Engineer: The target is a ribbon-helix-helix domain-containing protein from Alphaproteobacteria. Its site is mostly helical, mixing hydrophobic, polar and charged residues, and the binder is an antibody Fv.

Target: MEKTDLICKNIRIGTHRTSMRLENEIWSALEEIAHREHCKMNAICDLVNHNRPRELSLTAAVRLFIITYFRKAATEEGHFRAGHGKLATLLNTPSNPLPATTHPEISMQDGPRAE

Starting binder: VH: QVQLVQSGAEVKKPGSSVKVSCKTSGGSFKHYFINWVRQAPGQGPEWMGRVLPILDKINYAQKFQGRITITADKSTSTAYMELSSLTSEDTAIYYCAREANFWRPFELAYWGQGTLVTVSS VL: QSVLTQPPSASGTPGQRVTISCSGSSSKLRIDGVNWYQHLPGTAPKLLMSSNNNRASGVPARFSGSKSGTSASLAISGLRSEDEADYYCASWDYSTNEGVFGGGTKLTVL

Modelled complex:
Amino acid sequence: MEKTDLICKNIRIGTHRTSMRLENEIWSALEEIAHREHCKMNAICDLVNHNRPRELSLTAAVRLFIITYFRKAATEEGHFRAGHGKLATLLNTPSNPLPATTHPEISMQDGPRAE
Amino acid sequence: QVQLVQSGAEVKKPGSSVKVSCKTSGGSFKHYFINWVRQAPGQGPEWMGRVLPILDKINYAQKFQGRITITADKSTSTAYMELSSLTSEDTAIYYCAREANFWRPFELAYWGQGTLVTVSS
Amino acid sequence: QSVLTQPPSASGTPGQRVTISCSGSSSKLRIDGVNWYQHLPGTAPKLLMSSNNNRASGVPARFSGSKSGTSASLAISGLRSEDEADYYCASWDYSTNEGVFGGGTKLTVL
Repeated sequence: MEKTDLICKNIRIGTHRTSMRLENEIWSALEEIAHREHCKMNAICDLVNHNRPRELSLTAAVRLFIITYFRKAATEEGHFRAGHGKLATLLNTPSNPLPATTHPEISMQDGPRAE
Repeated sequence: QVQLVQSGAEVKKPGSSVKVSCKTSGGSFKHYFINWVRQAPGQGPEWMGRVLPILDKINYAQKFQGRITITADKSTSTAYMELSSLTSEDTAIYYCAREANFWRPFELAYWGQGTLVTVSS
Repeated sequence: QSVLTQPPSASGTPGQRVTISCSGSSSKLRIDGVNWYQHLPGTAPKLLMSSNNNRASGVPARFSGSKSGTSASLAISGLRSEDEADYYCASWDYSTNEGVFGGGTKLTVL
């Protein structure tokens, strides 16, 4: 079942523990953020939980935070190196090949902030 | 209701330091950036820096790098801004301001009453 | 130098609509847009708008905001004498990790 991609971990938020089920890639991204911020994953989850819109679950808010975090770091040079700019060509590729960086598309993009 | 209460006005001599406090109440302290903004007479607002207490994440304006220190004490829900090597050009009203939420940076929804710092010889 | 540029002044008569512009480099306006503040002397600035067009709590609906390219605008319809104030746009600059305020616009109600 595709659900074997979900990994459950316990997270402490304030005085209470909760569990989250997230894909391995999402856990890995969250761990990277904790490393870059020199903090514990629990602190990030606490921040996200307190600031999340009331209609979002904690796991949805964590995914949204991760996307926002990396979009703020994205640069036009990074998009170019990744081969971004031809979505239709990219969608026809079964995997994400390493970009050759031959597309001189001009855009200064940092991505939108999550609400 | 979120409130930010700052320490009182100060008169300082050139070359000295000032440390302004900003105590929050009526909401969480550690989950929001506390920003410091000053406004000199006849000038517009000037951003100085901010701290996110839960992550100990600090940003400083390049103009003040090397003479500003921003700290947060989670146990007292109080942020501090210390500015050293004062000159008369540092005479201003100093504000702390809390961001509305983490997702929208620099959305300064809640402001302290301001602290007048006068630097004169 | 990272700058948010505003006209230094604007004016209108009661009941009219006025618009205050704010422009800067695409890096400052691209992600979050701008926030708008009303500033009356002797008081702290007051948040009016966030993310270009999100009105802050308690702000009358006659205040609105928009964005076009790297330029943002604050509009005040049904202008009233109490709207006479300084208006600042502000944005977060992700290239420098700094907050930036515009130079301000003094609005006079004639």

Analyst: Every structure and binding outcome here is predicted, not measured. Numbering runs sequentially along each chain.

Engineer: Before I order heavy-chain K30R with F102P, do they hurt binding?

Analyst: Yes, predicted binding suffers badly. In the starting template, heavy-chain Lys30 forms a salt bridge with target Asp46, while Phe102 lies against target Leu47, Asn51 and Phe65, with a backbone hydrogen bond to Asn51. The mutant has no reliable pose. Proline may distort the loop, but neither edit is isolated.

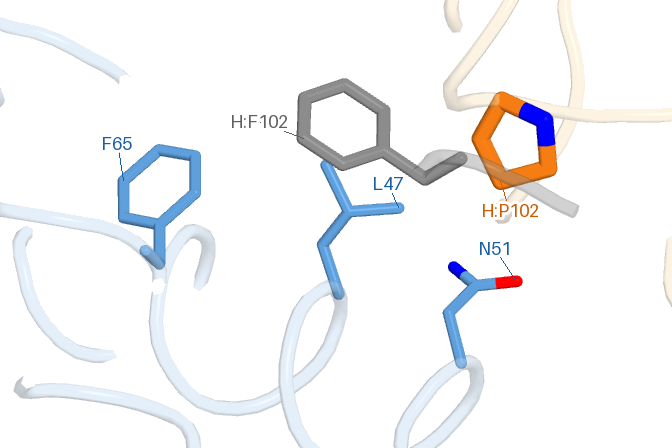
Heavy-chain F102P, old side chain gray and new orange, beside target Leu47, Asn51 and Phe65 in blue. Throughout, dashed lines are the polar contacts of just the one model drawn; the discussion ignores those that don't recur across predictions.

Engineer: Do heavy-chain Y32H and E107A, with light-chain I31Y, sacrifice binding strength?

Analyst: No, predicted strength improves, and this becomes the template. Heavy-chain His32 keeps tyrosine's hydrogen bond and packing with target His50, and position 107 has no stable contact either way. Light-chain Ile31 rests against target Lys72, whereas tyrosine only grazes Arg71 and Lys72. The pose shifts, and the contacts don't explain the gain.

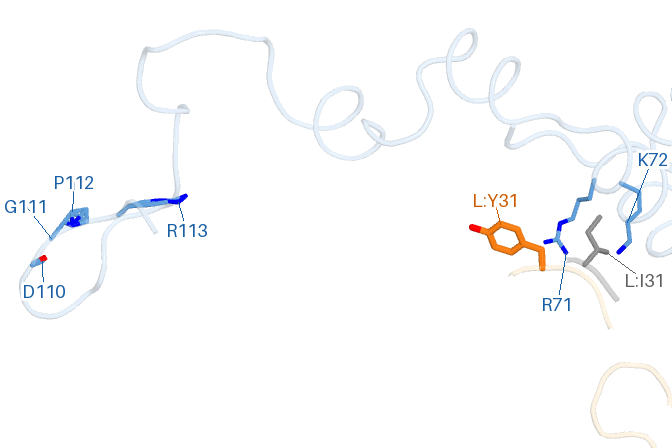
Light-chain I31Y near target Arg71 and Lys72.

Engineer: True or false: heavy-chain S28G, L55V and F102Y weaken binding relative to the template.

Analyst: True, modelled binding is weaker. Gly28 gives up serine's contact with target His50, and the shorter Val55 reaches target Cys39 but no longer Ala43 or Leu47. Tyr102 leaves target Leu47 and picks up Thr68 and Lys72. As the binder shifts, heavy-chain Lys30 and His32 lose target Asp46 and His50.

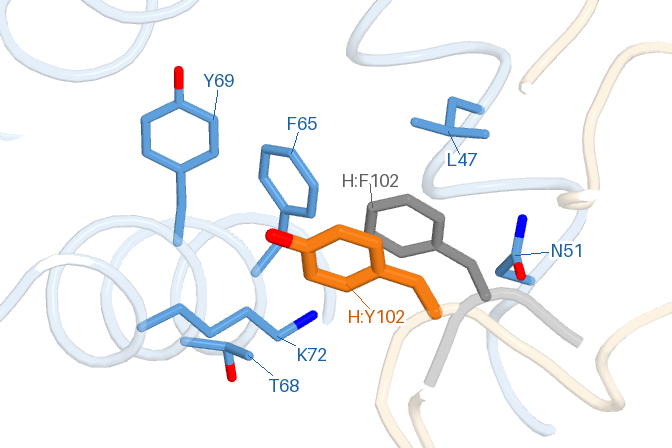
Heavy-chain F102Y with target Leu47, Asn51, Phe65, Thr68 and Lys72.

Engineer: Before heavy-chain F106L and light-chain N54K go on the order sheet, do they hurt?

Analyst: No, they're predicted to be essentially neutral. The pose moves, but neither position steadily touches the target before or after. The template stays.

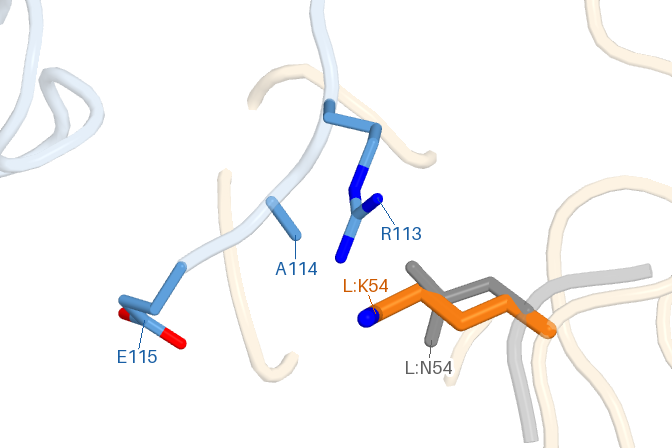
Light-chain N54K with target Arg113, Ala114 and Glu115.

Engineer: Do heavy-chain S28Y and W103E cost binding strength?

Analyst: Yes, computed strength falls sharply. Tyr28 still meets target His50. Heavy-chain Trp103 hydrogen-bonds to target Asn51's backbone and covers Leu64 and Phe65, whereas glutamate merely brushes Asn51. Heavy-chain Phe102 also loses its backbone hydrogen bond. A charge probably suits this hydrophobic patch poorly.

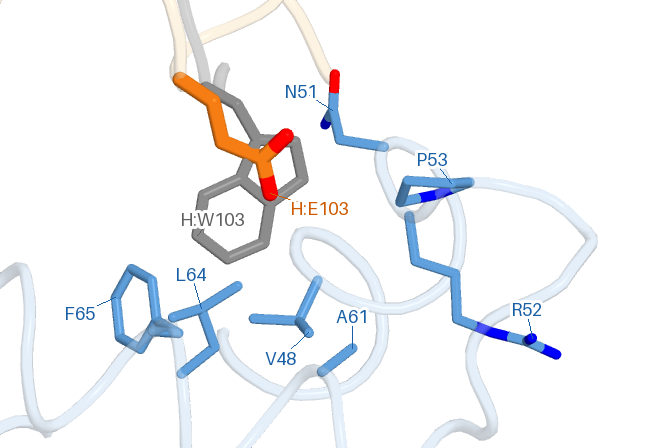
Heavy-chain W103E with target Asn51, Leu64 and Phe65.

Engineer: True or false: with heavy-chain K30H alone, the mutant binds less well.

Analyst: True, according to the prediction. Histidine loses lysine's salt bridge to target Asp46, and heavy-chain Leu55 slips off target Ala43. Being shorter and mostly uncharged, histidine is probably a poor partner for that carboxylate.

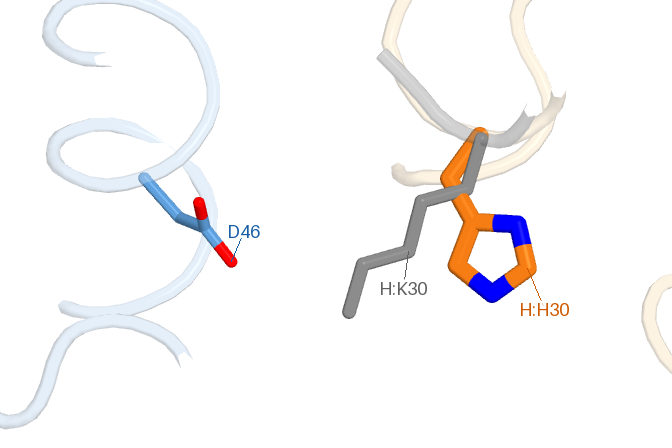
Heavy-chain K30H beside target Asp46.

Engineer: Before I order heavy-chain K57R with N101L, does binding suffer?

Analyst: Yes, it's expected to suffer greatly. In the template, Lys57 forms a salt bridge with target Glu37, and Asn101 sits against target Asn51. Arginine keeps the charge, but the mutant can't be placed with confidence, so the cause stays unclear.

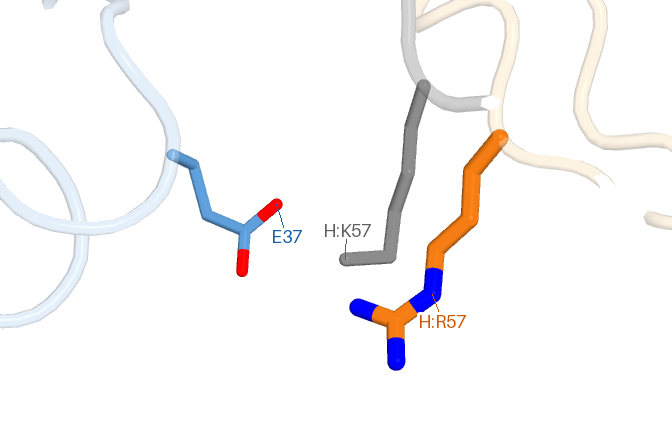
Heavy-chain K57R beside target Glu37.

Engineer: Does heavy-chain F102I sacrifice strength?

Analyst: No, modelled strength improves, and Ile102 joins the template. It keeps phenylalanine's contacts with target Leu47, Asn51 and Phe65, including the backbone hydrogen bond, though heavy-chain Trp103 stops packing against Asn51. A smaller, branched hydrophobe may fit this surface more comfortably than a ring.

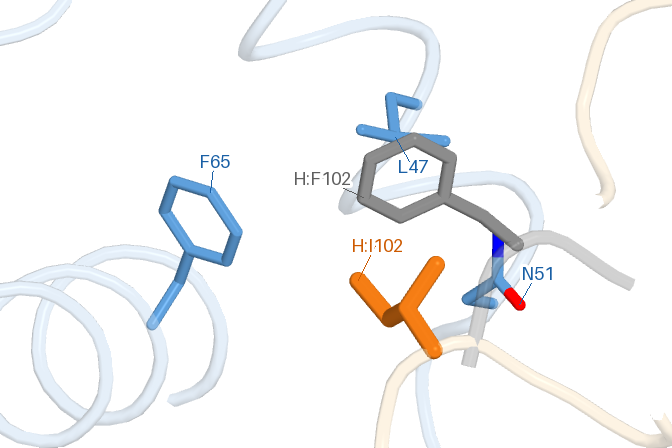
Heavy-chain F102I with target Leu47, Asn51 and Phe65.

Engineer: True or false: heavy-chain I102F and W103F, with light-chain Y31I, weaken binding.

Analyst: True, predicted binding is far weaker. Phe103 spreads across the hydrophobic patch but lacks tryptophan's ring NH for bonding to target Asn51's backbone. Phe102 adds target Val48, and light-chain residue 31 moves from target Arg71 to Lys72. Heavy-chain Lys30 and His32 lose their bonds to target Asp46 and His50. Undoing F102I probably contributes, so W103F can't take all the blame.

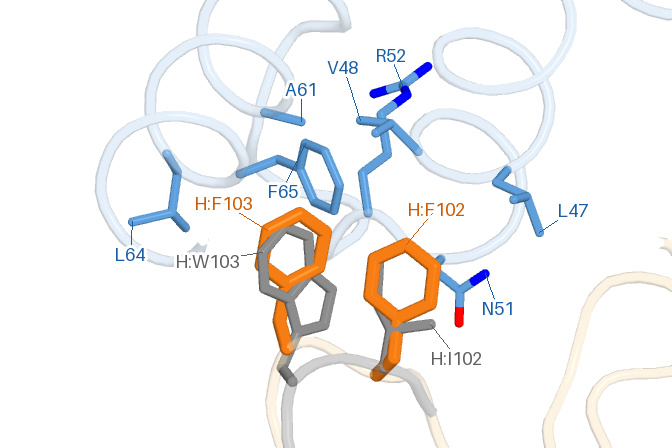
Heavy-chain W103F and I102F with target Leu47, Val48, Asn51, Leu64 and Phe65.

Engineer: Before I order heavy-chain I34L and P105D, do they hurt binding?

Analyst: No, they're predicted to help, and both enter the template. Where proline only skims target Lys72, Asp105 forms a salt bridge. Position 34 has no stable contact either way. In the shifted pose, heavy-chain Ile102 gains target Val48 and a backbone hydrogen bond to Lys72, while light-chain Arg30 bonds to target Arg71's backbone. The charge pair is a plausible cause, though it isn't isolated.

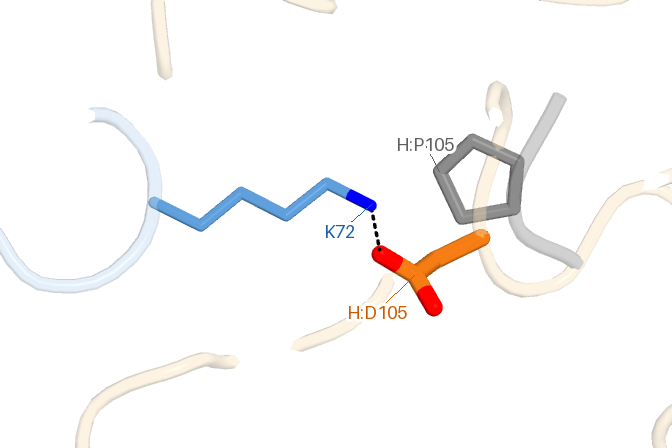
Heavy-chain P105D beside target Lys72.

Engineer: Does light-chain Y31L give up any strength?

Analyst: No, computed strength is about the same, and the template keeps tyrosine. Its ring leans on target Arg71, which leucine hardly reaches. Heavy-chain Ile102 and light-chain Arg30 lose hydrogen bonds to target Lys72, apparently at little cost.

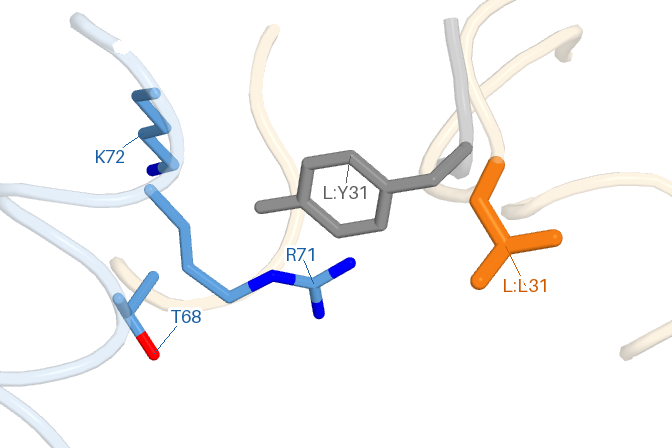
Light-chain Y31L with target Thr68, Arg71 and Lys72.

Engineer: True or false: with heavy-chain L52Y and light-chain Y31D, binding falls below the template's.

Analyst: True, it's predicted to fall far below. In the template, heavy-chain Leu52 contacts target Leu47, and light-chain Tyr31 contacts target Arg71. No trustworthy pose emerges for the mutant, so crowding by the bulkier Tyr52 is only a guess.

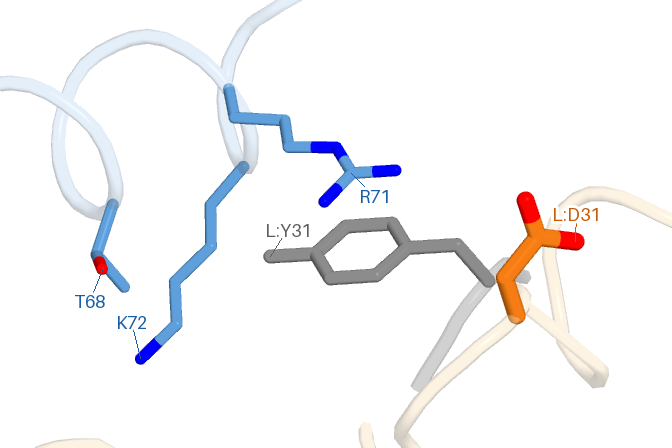
Light-chain Y31D, overlaid on the template's pose, with target Thr68, Arg71 and Lys72.

Engineer: Before I order heavy-chain L52F with light-chain Y31F, is there a penalty?

Analyst: Yes, a large predicted one. Heavy-chain Phe52 still meets target Leu47, and light-chain Phe31 touches target Lys72 as well as Arg71. But the binder shifts: heavy-chain Asn101 and Trp103 gain contacts, while His31 loses packing on target Asp46 and His32 lets go of target His50. Since light-chain position 31 tolerates leucine, the ring at heavy-chain 52 is the likelier culprit.

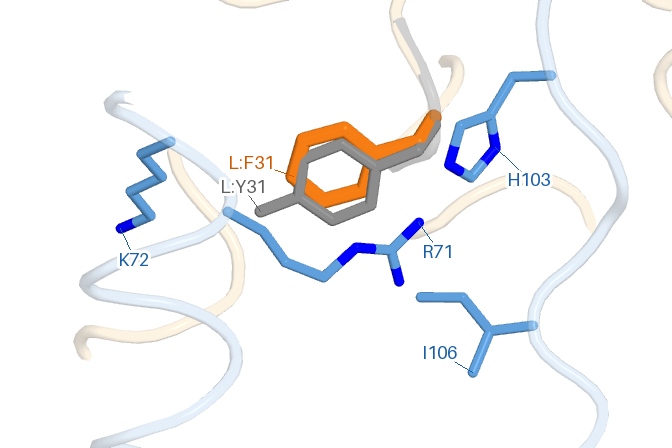
Light-chain Y31F, with the template overlaid on the mutant's pose, near target Arg71 and Lys72.

Engineer: Does heavy-chain F106L, with light-chain Y31L and Y94D, sacrifice strength?

Analyst: Yes, modelled strength drops. Heavy-chain position 106 still has no steady contact. Light-chain Leu31 loses target Arg71, and Asp94 only grazes target Lys72, where tyrosine packs. Heavy-chain Ser28 and His32 also leave target His50. F106L and Y31L each appear in neutral mutants, which points tentatively to Y94D: an acid near a lysine doesn't guarantee a salt bridge.

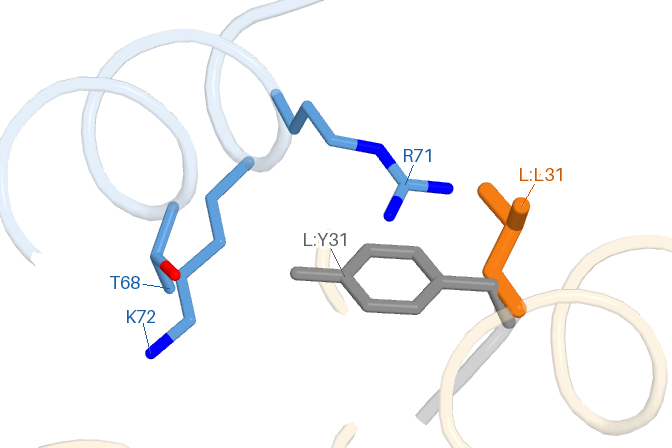
Light-chain Y31L beside target Thr68, Arg71 and Lys72.

Engineer: Which design comes out best?

Analyst: The one carrying heavy-chain Y32H, I34L, F102I, P105D and E107A, plus light-chain I31Y. It's predicted to bind far better than the start, with a confidently modelled interface.

Its sequence: VH: QVQLVQSGAEVKKPGSSVKVSCKTSGGSFKHHFLNWVRQAPGQGPEWMGRVLPILDKINYAQKFQGRITITADKSTSTAYMELSSLTSEDTAIYYCAREANIWRDFALAYWGQGTLVTVSS VL: QSVLTQPPSASGTPGQRVTISCSGSSSKLRYDGVNWYQHLPGTAPKLLMSSNNNRASGVPARFSGSKSGTSASLAISGLRSEDEADYYCASWDYSTNEGVFGGGTKLTVL

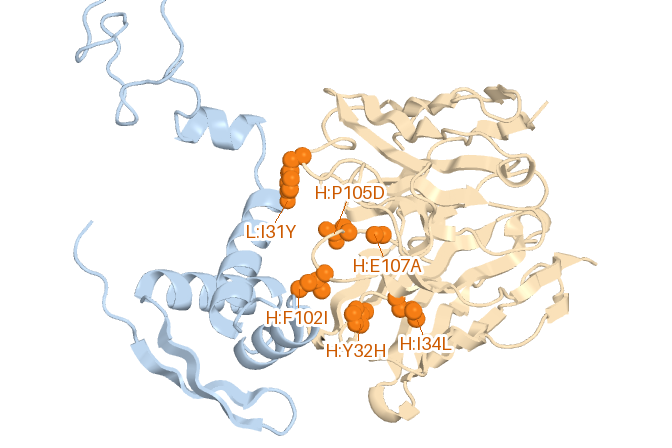
The whole complex, target pale blue and binder pale orange, with side chains that differ from the start as orange spheres.

Engineer: So what does this target want from a binder?

Analyst: The predictions favor a hydrophobic core supplied by the heavy chain. Aliphatic residues at 52, 54 and 55 cover target Cys39, Ala43 and Leu47. Isoleucine at 102 fits against target Leu47, Val48 and Phe65, and tryptophan at 103 covers target Leu64 and Phe65 while bonding to Asn51's backbone.

Around that core, they favor matched charges: heavy-chain Lys30, Lys57 and Asp105 opposite target Asp46, Glu37 and Lys72, respectively. Heavy-chain His31 and His32 add hydrogen bonds to target Asp46 and His50, and light-chain Arg30 and Tyr94 hold the region around target Lys72.

They disfavor histidine at heavy-chain 30. With less certainty, because the edits come in combinations, they also disfavor rings at heavy-chain 52, proline or tyrosine at 102, replacing Trp103, pairing K57R with N101L, and aspartate at light-chain 31 or 94.